# Interface edits in a minibinder against an OsmC/Ohr family protein

The target was an OsmC/Ohr family protein from Bacillales. Its site was mostly helical, formed by one stretch of largely polar and nonpolar side chains and another rich in arginine and lysine.

Target sequence: MQHKFSMNLSWSQGRNGTGNLSATHLKTHVSIPREMNGPGIGTNPDEMLLGASATCYLITFAALLENSKIPVVTLSMEAEGFVDVTDGVFTYEKIIHKPNVKVAHLTEREERRINRLAHKAEQTCMISKALKGNVQIECHLQIEHTTDGQPSTSTI

Starting binder, 67 residues: GPDDSEFSEAALERMQDLYAALFESGVATDDQYDQVEDIIYDYSMNGTVTASEALRRIREIIRRARQ

Structure prediction before any mutation:
Amino acid sequence: MQHKFSMNLSWSQGRNGTGNLSATHLKTHVSIPREMNGPGIGTNPDEMLLGASATCYLITFAALLENSKIPVVTLSMEAEGFVDVTDGVFTYEKIIHKPNVKVAHLTEREERRINRLAHKAEQTCMISKALKGNVQIECHLQIEHTTDGQPSTSTI
Amino acid sequence: GPDDSEFSEAALERMQDLYAALFESGVATDDQYDQVEDIIYDYSMNGTVTASEALRRIREIIRRARQ
Repeated sequence: MQHKFSMNLSWSQGRNGTGNLSATHLKTHVSIPREMNGPGIGTNPDEMLLGASATCYLITFAALLENSKIPVVTLSMEAEGFVDVTDGVFTYEKIIHKPNVKVAHLTEREERRINRLAHKAEQTCMISKALKGNVQIECHLQIEHTTDGQPSTSTI
Repeated sequence: GPDDSEFSEAALERMQDLYAALFESGVATDDQYDQVEDIIYDYSMNGTVTASEALRRIREIIRRARQ
């Protein structure tokens, strides 16, 4: 079975121009980012690829955590993408997924399990697999726990 | 059962309970945990395995872990 996703794009003018992107649920302006000396209007391919990677990872990790009955209080994520420019050639080199899992109580066994699941999520995520061999993808998990009256953070 | 081809929340919960019990027992290897996790993910997210087949495979892994 194959599932089709579709998108329409338009563009006005040249390098300093802007475009429109429209899909069923994603509608936005696009332009060359300011980091690449563009107008920086709307979003751009660098952010959209990063967003696809991060969203897929987070969905996968959430499912693995749920299936393992880990009592997650919150699940959030930061992500970073690194693009190199050498001799006018743009290369998307690396993505770092920085998931943050907050739990009420944490044992060493549970911590090791969450770490293993975080790495499994990268191996399982469809977008990470599509990028494998072309973009380096790293996972930098942070696990937090809450004590009475004091928020706390634990970095692994 | 005759509805084995349809997704069942009860079957998923049973798989998750078996995994949790395996984890609490402490007898399984990391490879065995990985195999059980993959089976549950295939059932819950991919829909590529029936509930009966998923449960059979999970129970077999648990049996081997206890030997």

All structures and binding outcomes described here were predicted, and none was measured. The binder faced the site with helix 1, which included positions 16 to 23, and helix 2, which included positions 30 to 45. Each candidate was made by editing the best binder so far, called the incumbent.

1. The first candidate combined F to M at position 23, D to E at position 30 and I to T at position 40. Binder F23 had rested against target R109 and R113, with a backbone hydrogen bond to R109, while D30 had touched target R116 and I40 target N67. The candidate was flagged in prediction as probably looser than the incumbent and was dropped. It could not be placed reliably on the target, so the loss could not be traced to a particular edit or contact.

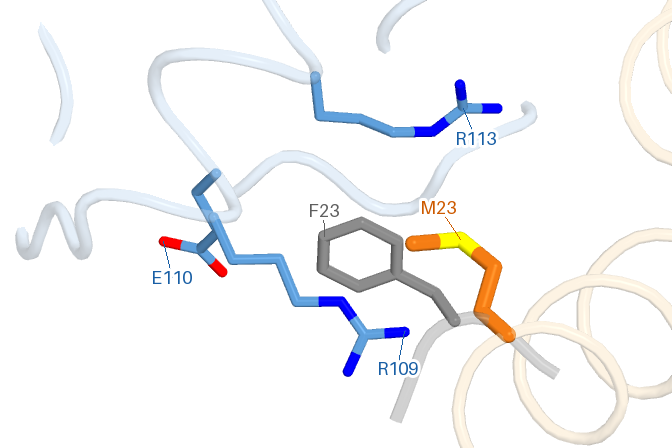
F to M at position 23, with the old side chain in gray, the new one in orange and target R109, E110 and R113 in blue. Only one of the repeated predictions is pictured each time, with dashes for its possible hydrogen bonds; the text goes by what most predictions agree on, which may be fewer bonds.

2. The edits were D to W at position 17, D to E at position 34 and D to Y at position 38. The old aspartates had formed salt bridges: D17 with target K69, D34 with target R116 and K120, and D38 with K120. The set amounted to a large downgrade in predicted binding and was discarded. No dependable complex emerged. Removing acids that faced lysines was a plausible cause, although the edits were not separated.

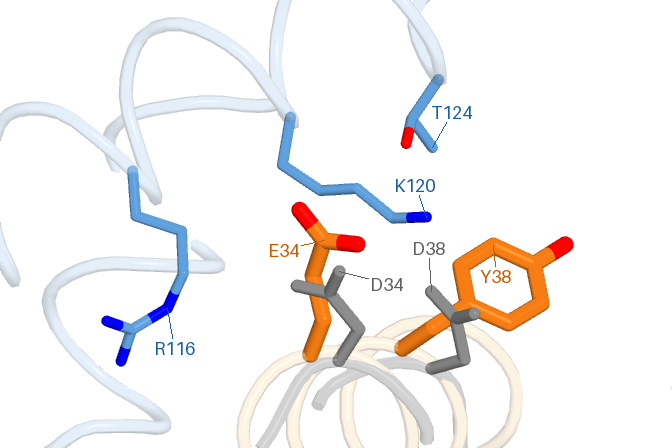
D to E at position 34 and D to Y at position 38, with target R116, K120 and T124.

3. The single edit was E to D at position 37, where the glutamate had formed salt bridges with target R116 and K120 and lain against L117 and K120. According to the prediction, the binder held the target better, and it became the incumbent. D37 paired with target R113 instead and still touched L117 and K120. Elsewhere, binder Y19 gained contact with target N67, D34 lost its bridge to target K120, and S44 lost its hydrogen bond to N67. The shorter acid may have placed the same charge more favorably among the target's basic side chains.

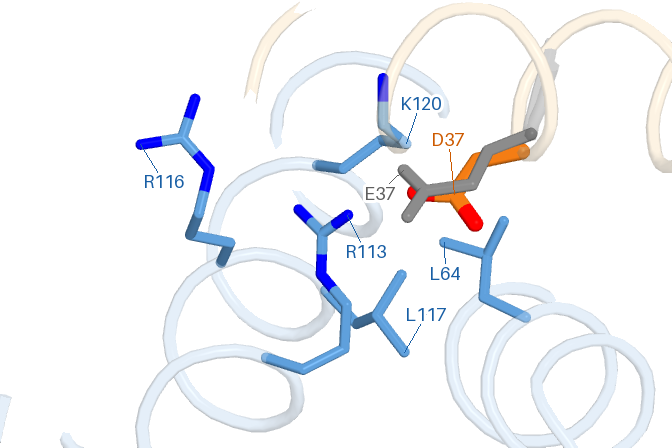
E to D at position 37, with target L64, R113, R116, L117 and K120.

4. This candidate carried Y to F at position 33. The tyrosine had hydrogen-bonded to target R109 and leaned on R113. Predicted binding was probably indistinguishable from that of the incumbent, which was retained. F33 kept the R113 contact without the hydrogen bond, suggesting that the hydroxyl had contributed little.

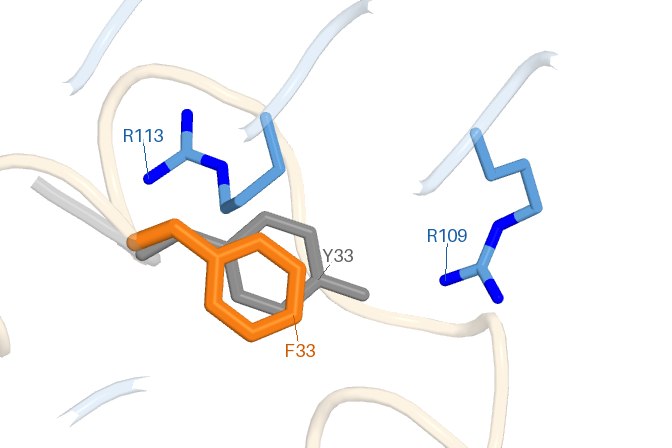
Y to F at position 33, with target R109 and R113.

5. The edits were D to W at position 30, Y to W at position 33 and D to W at position 34. Binder D30 had paired with target R116, and Y33 had contacted target R109 and R113. Binder D34 had bridged to target R113 and R116 and touched K120. The result was a severe downgrade in computed binding, and the incumbent stood. The bound arrangement was too uncertain to interpret. Lost charge pairing and the bulk of the indole rings could both have contributed.

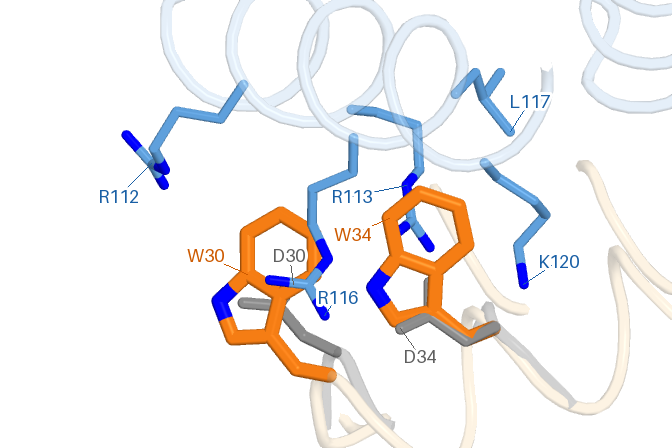
D to W at positions 30 and 34, laid onto the earlier design's pose, with target R112, R113, R116, L117 and K120.

6. This candidate combined Y to N at position 19, Y to F at position 33 and S to E at position 44. Binder Y19 had lain against target N67 and S68, Y33 had contacted target R109 and R113, and S44 had only grazed N67. The prediction had this binder holding the target better, and all three edits were carried forward. N19 hydrogen-bonded to target R113 and the backbone of N67, while F33 stayed against R113. E44 hydrogen-bonded to N67 but sat near the like charge of target E66. Binder D34 lost contact with target K120, as did Y41 with target L64. Since the edit at position 33 had been neutral alone, the new polar contacts were the likelier source of the gain, though neither of the other edits was isolated.

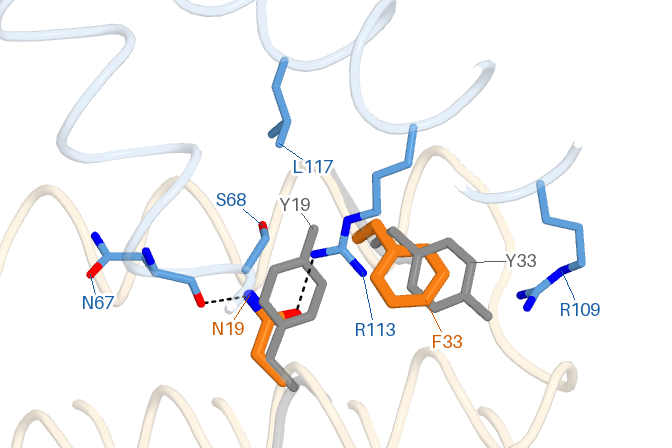
Y to N at position 19 and Y to F at position 33, with target N67, S68, R109, R113 and L117.

7. The edit was D to K at position 34, where the aspartate had formed a salt bridge with target R116. The candidate was flagged in modelling as probably far looser than the incumbent and was set aside. No trustworthy placement was obtained. The charge reversal presumably replaced attraction to R116 with repulsion.

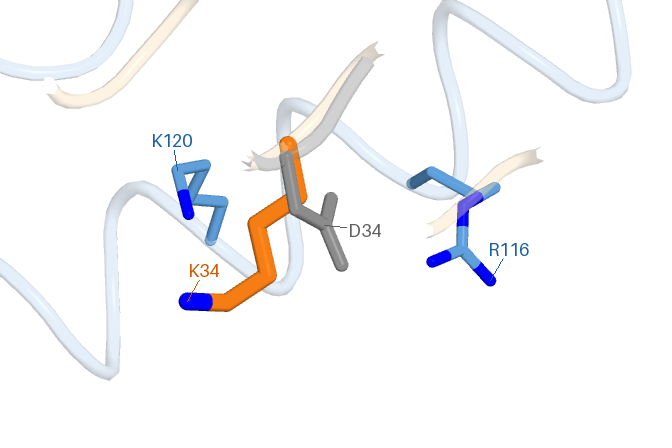
D to K at position 34, laid onto the earlier design's pose, with target R116 and K120.

8. The edit was Q to R at position 16. The glutamine had hydrogen-bonded to target N67 and rested against N67 and K69. This was an upgrade in predicted binding, and the candidate became the incumbent. R16 preserved those contacts and also reached target E66, forming a salt bridge. Binder E13 gained a bridge to target K69, N19 gained a hydrogen bond to target S68, and Y41 again touched target L64. The long, positive side chain probably suited this acidic spot in an otherwise largely basic site.

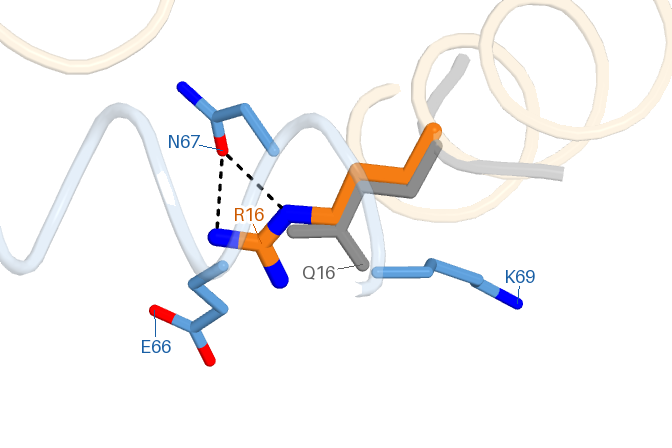
Q to R at position 16, with target E66, N67 and K69.

9. This candidate carried R to E at position 16, where the arginine had paired with target E66, hydrogen-bonded to N67 and touched K69. According to the prediction, the binder became much worse at holding the target, so R16 stayed. The complex could not be modelled with confidence. An acid here would have forfeited the salt bridge and probably repelled E66.

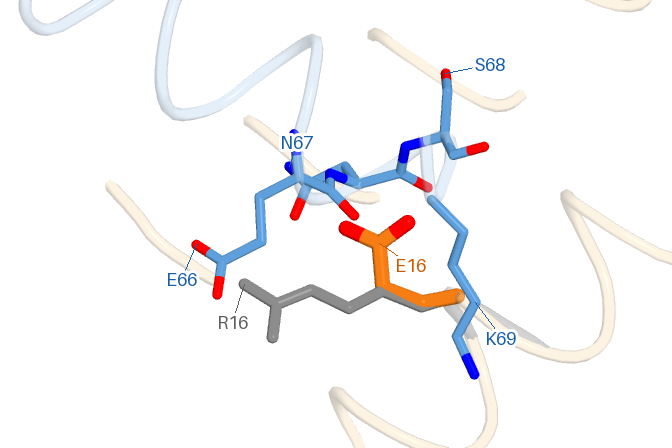
R to E at position 16, laid onto the earlier design's pose, with target E66, N67, S68 and K69.

10. The edit was F to A at position 23. The phenylalanine had lain against target R109, E110 and R113, with a backbone hydrogen bond to R109. The candidate was computed to be probably looser than the incumbent and was not kept. A23 touched only R113. Binder F33 and D37 switched from target R113 to R116, and binder D30 lost its bridge to R116. The ring apparently supplied useful packing and may have helped position neighboring contacts.

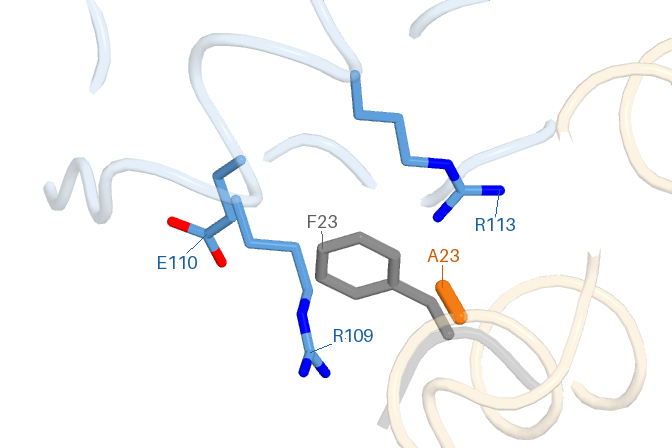
F to A at position 23, with target R109, E110 and R113.

11. The edits were R to Y at position 16, F to Y at position 23 and D to I at position 37. Binder R16 had engaged target E66, N67 and K69, and F23 had covered target R109, E110 and R113. Binder D37 had bridged to R113 and touched target K120. Together they were a large downgrade in expected binding, and none was adopted. No reliable binding mode was found. The removal of charged partners for E66 and R113 offered a possible explanation.

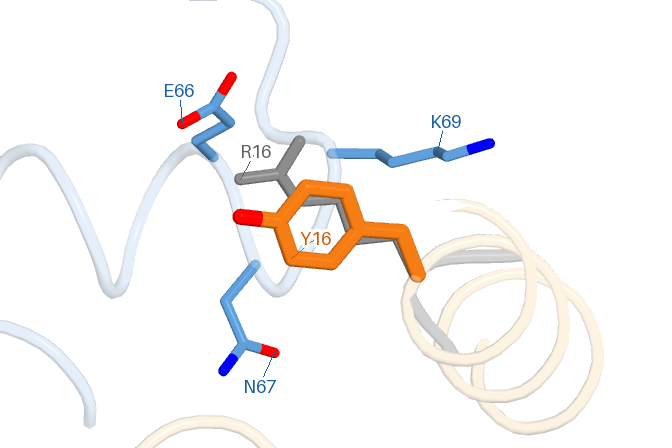
R to Y at position 16, with target E66, N67 and K69.

12. This candidate combined R to V at position 16, D to N at position 37 and Y to F at position 41. Binder R16 and D37 had paired with target E66 and R113, respectively, and Y41 had nestled against target T60, A63, L64 and T124. The prediction had the binder holding the target far less well, and the incumbent remained. V16 touched only target N67 and K69, N37 hydrogen-bonded to target S68, and F41 kept the tyrosine's contacts except L64. Binder N19 lost its own bond to S68. The missing salt bridges probably mattered, but this candidate alone could not apportion the loss.

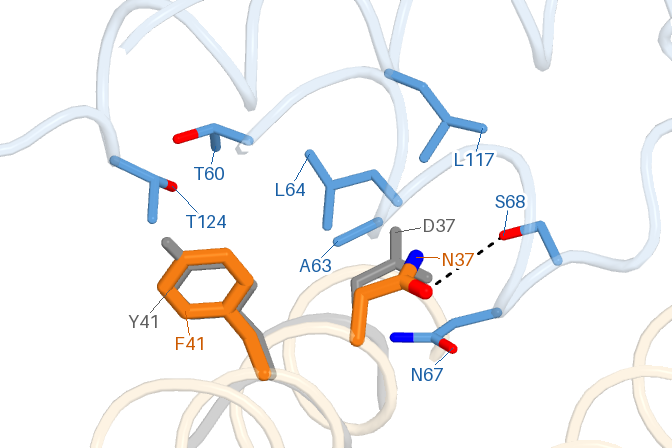
Y to F at position 41 and D to N at position 37, with target T60, A63, L64, N67, S68, L117 and T124.

13. The edit was E to Q at position 44, where the glutamate had hydrogen-bonded to target N67 while lying close to E66. Modelled binding was flagged as probably indistinguishable from the incumbent's, and E44 was retained. Q44 kept the hydrogen bond and removed the pairing of like charges, which suggested that any repulsion had cost little.

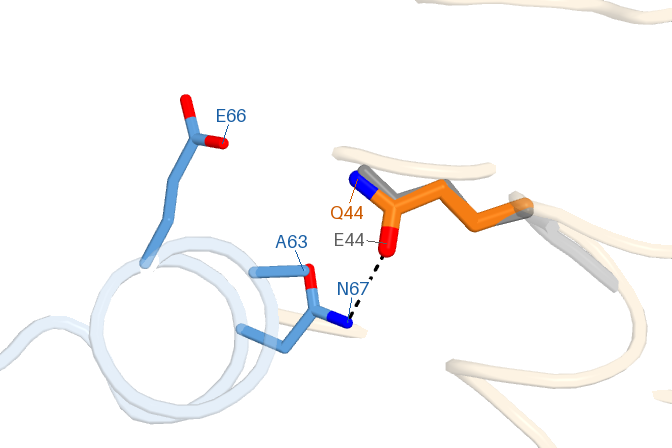
E to Q at position 44, with target A63, E66 and N67.

14. This candidate carried D to Q at position 30. The aspartate had lain against target R116 and formed a salt bridge with it. The edit was a downgrade in predicted binding and was discarded. Q30 still touched R116 and hydrogen-bonded to it, while binder D37 lost contact with target K120. A neutral hydrogen bond seemed an incomplete substitute for the charge pair.

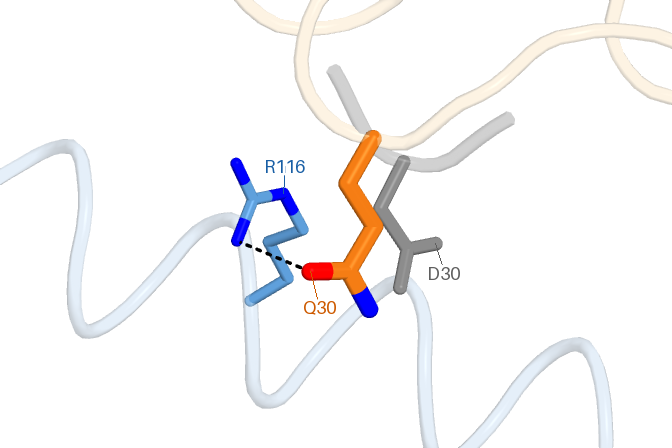
D to Q at position 30, with target R116.

15. The edit was R to V at position 16 alone, replacing the arginine that had engaged target E66, N67 and K69. According to the prediction, the binder was much worse at holding the target, and the incumbent stood. V16 touched N67 and K69 but made neither the salt bridge nor the hydrogen bond. Binder E13 lost its bridge to K69, and D37 and Y41 lost contact with target K120 and L64, respectively. Valine probably lacked the necessary reach and polarity, and this edit could by itself have explained the result for candidate 12.

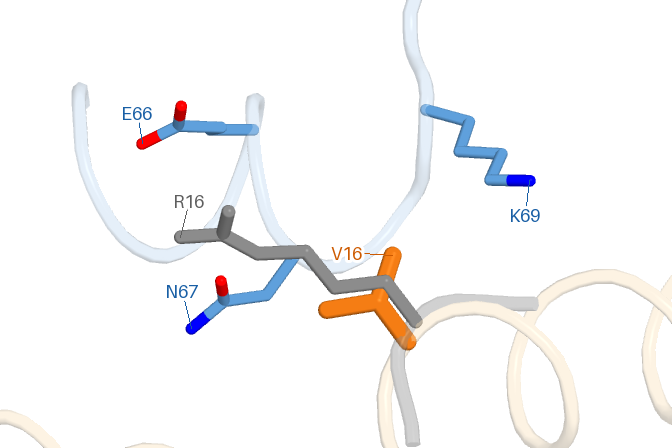
R to V at position 16, with target E66, N67 and K69.

16. The edits were F to L at position 23, D to N at position 34 and D to A at position 38. Binder F23 had covered target R109, E110 and R113, while D34 and D38 had bridged to target R116 and K120, respectively. The prediction flagged the candidate as probably far looser than the incumbent, and it was dropped. Its position on the target was uncertain. Neutralizing acids opposite the basic helix was a plausible cause, as was losing the aromatic ring.

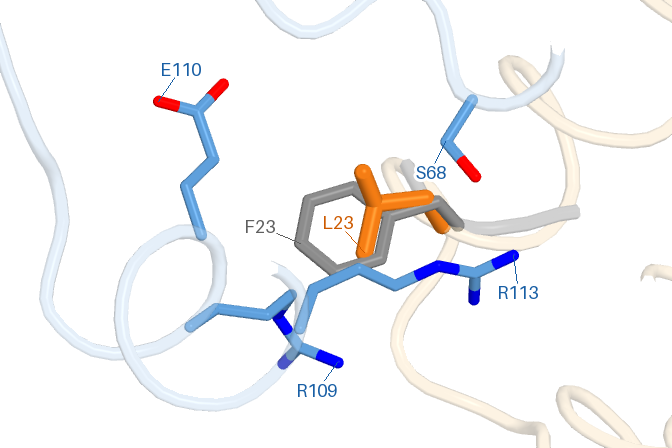
F to L at position 23, with target S68, R109, E110 and R113.

The best design overall was candidate 8, whose predicted binding was far better than that of the starting binder. It carried Q to R at position 16, Y to N at position 19, Y to F at position 33, E to D at position 37 and S to E at position 44.

Final binder: GPDDSEFSEAALERMRDLNAALFESGVATDDQFDQVDDIIYDYEMNGTVTASEALRRIREIIRRARQ

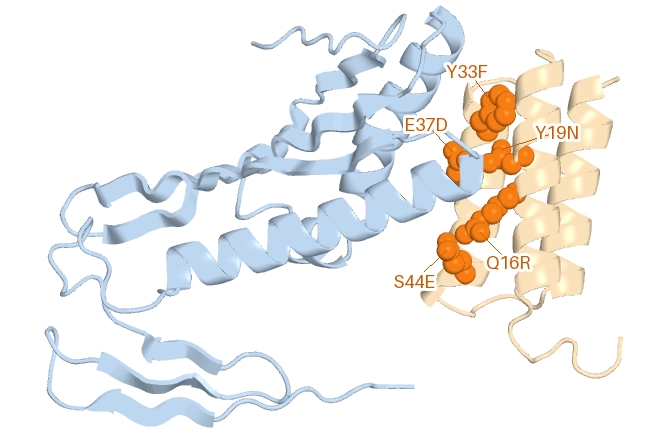
The whole final complex, with the target in pale blue, the binder in pale orange and the side chains that differ from the start as orange spheres.

On binder helix 2, the predictions favored acids facing the target's basic helix: D30 and D34 opposite target R116, D37 opposite target R113 and D38 opposite target K120. Single edits supported aspartate over glutamine at position 30, over lysine at 34 and over glutamate at 37, whereas position 38 was changed only in combinations. Binder Y41 covered the patch of target T60, A63, L64 and T124, and I40 touched target N67, but neither was tested alone. Position 33 accepted Y or F, and position 44 accepted E or Q.

On helix 1, the predictions favored a long, positive arginine at position 16 reaching target E66, and a phenylalanine ring at position 23 against target R109, E110 and R113. Hydrogen bonding by binder N19, and pairing of binder E13 and D17 with target K69, were present in the best design without being isolated. The changes to avoid, by these predictions, were an acid or a short nonpolar side chain at position 16, truncation of the ring at position 23, and neutralizing or reversing the acids that faced the basic helix.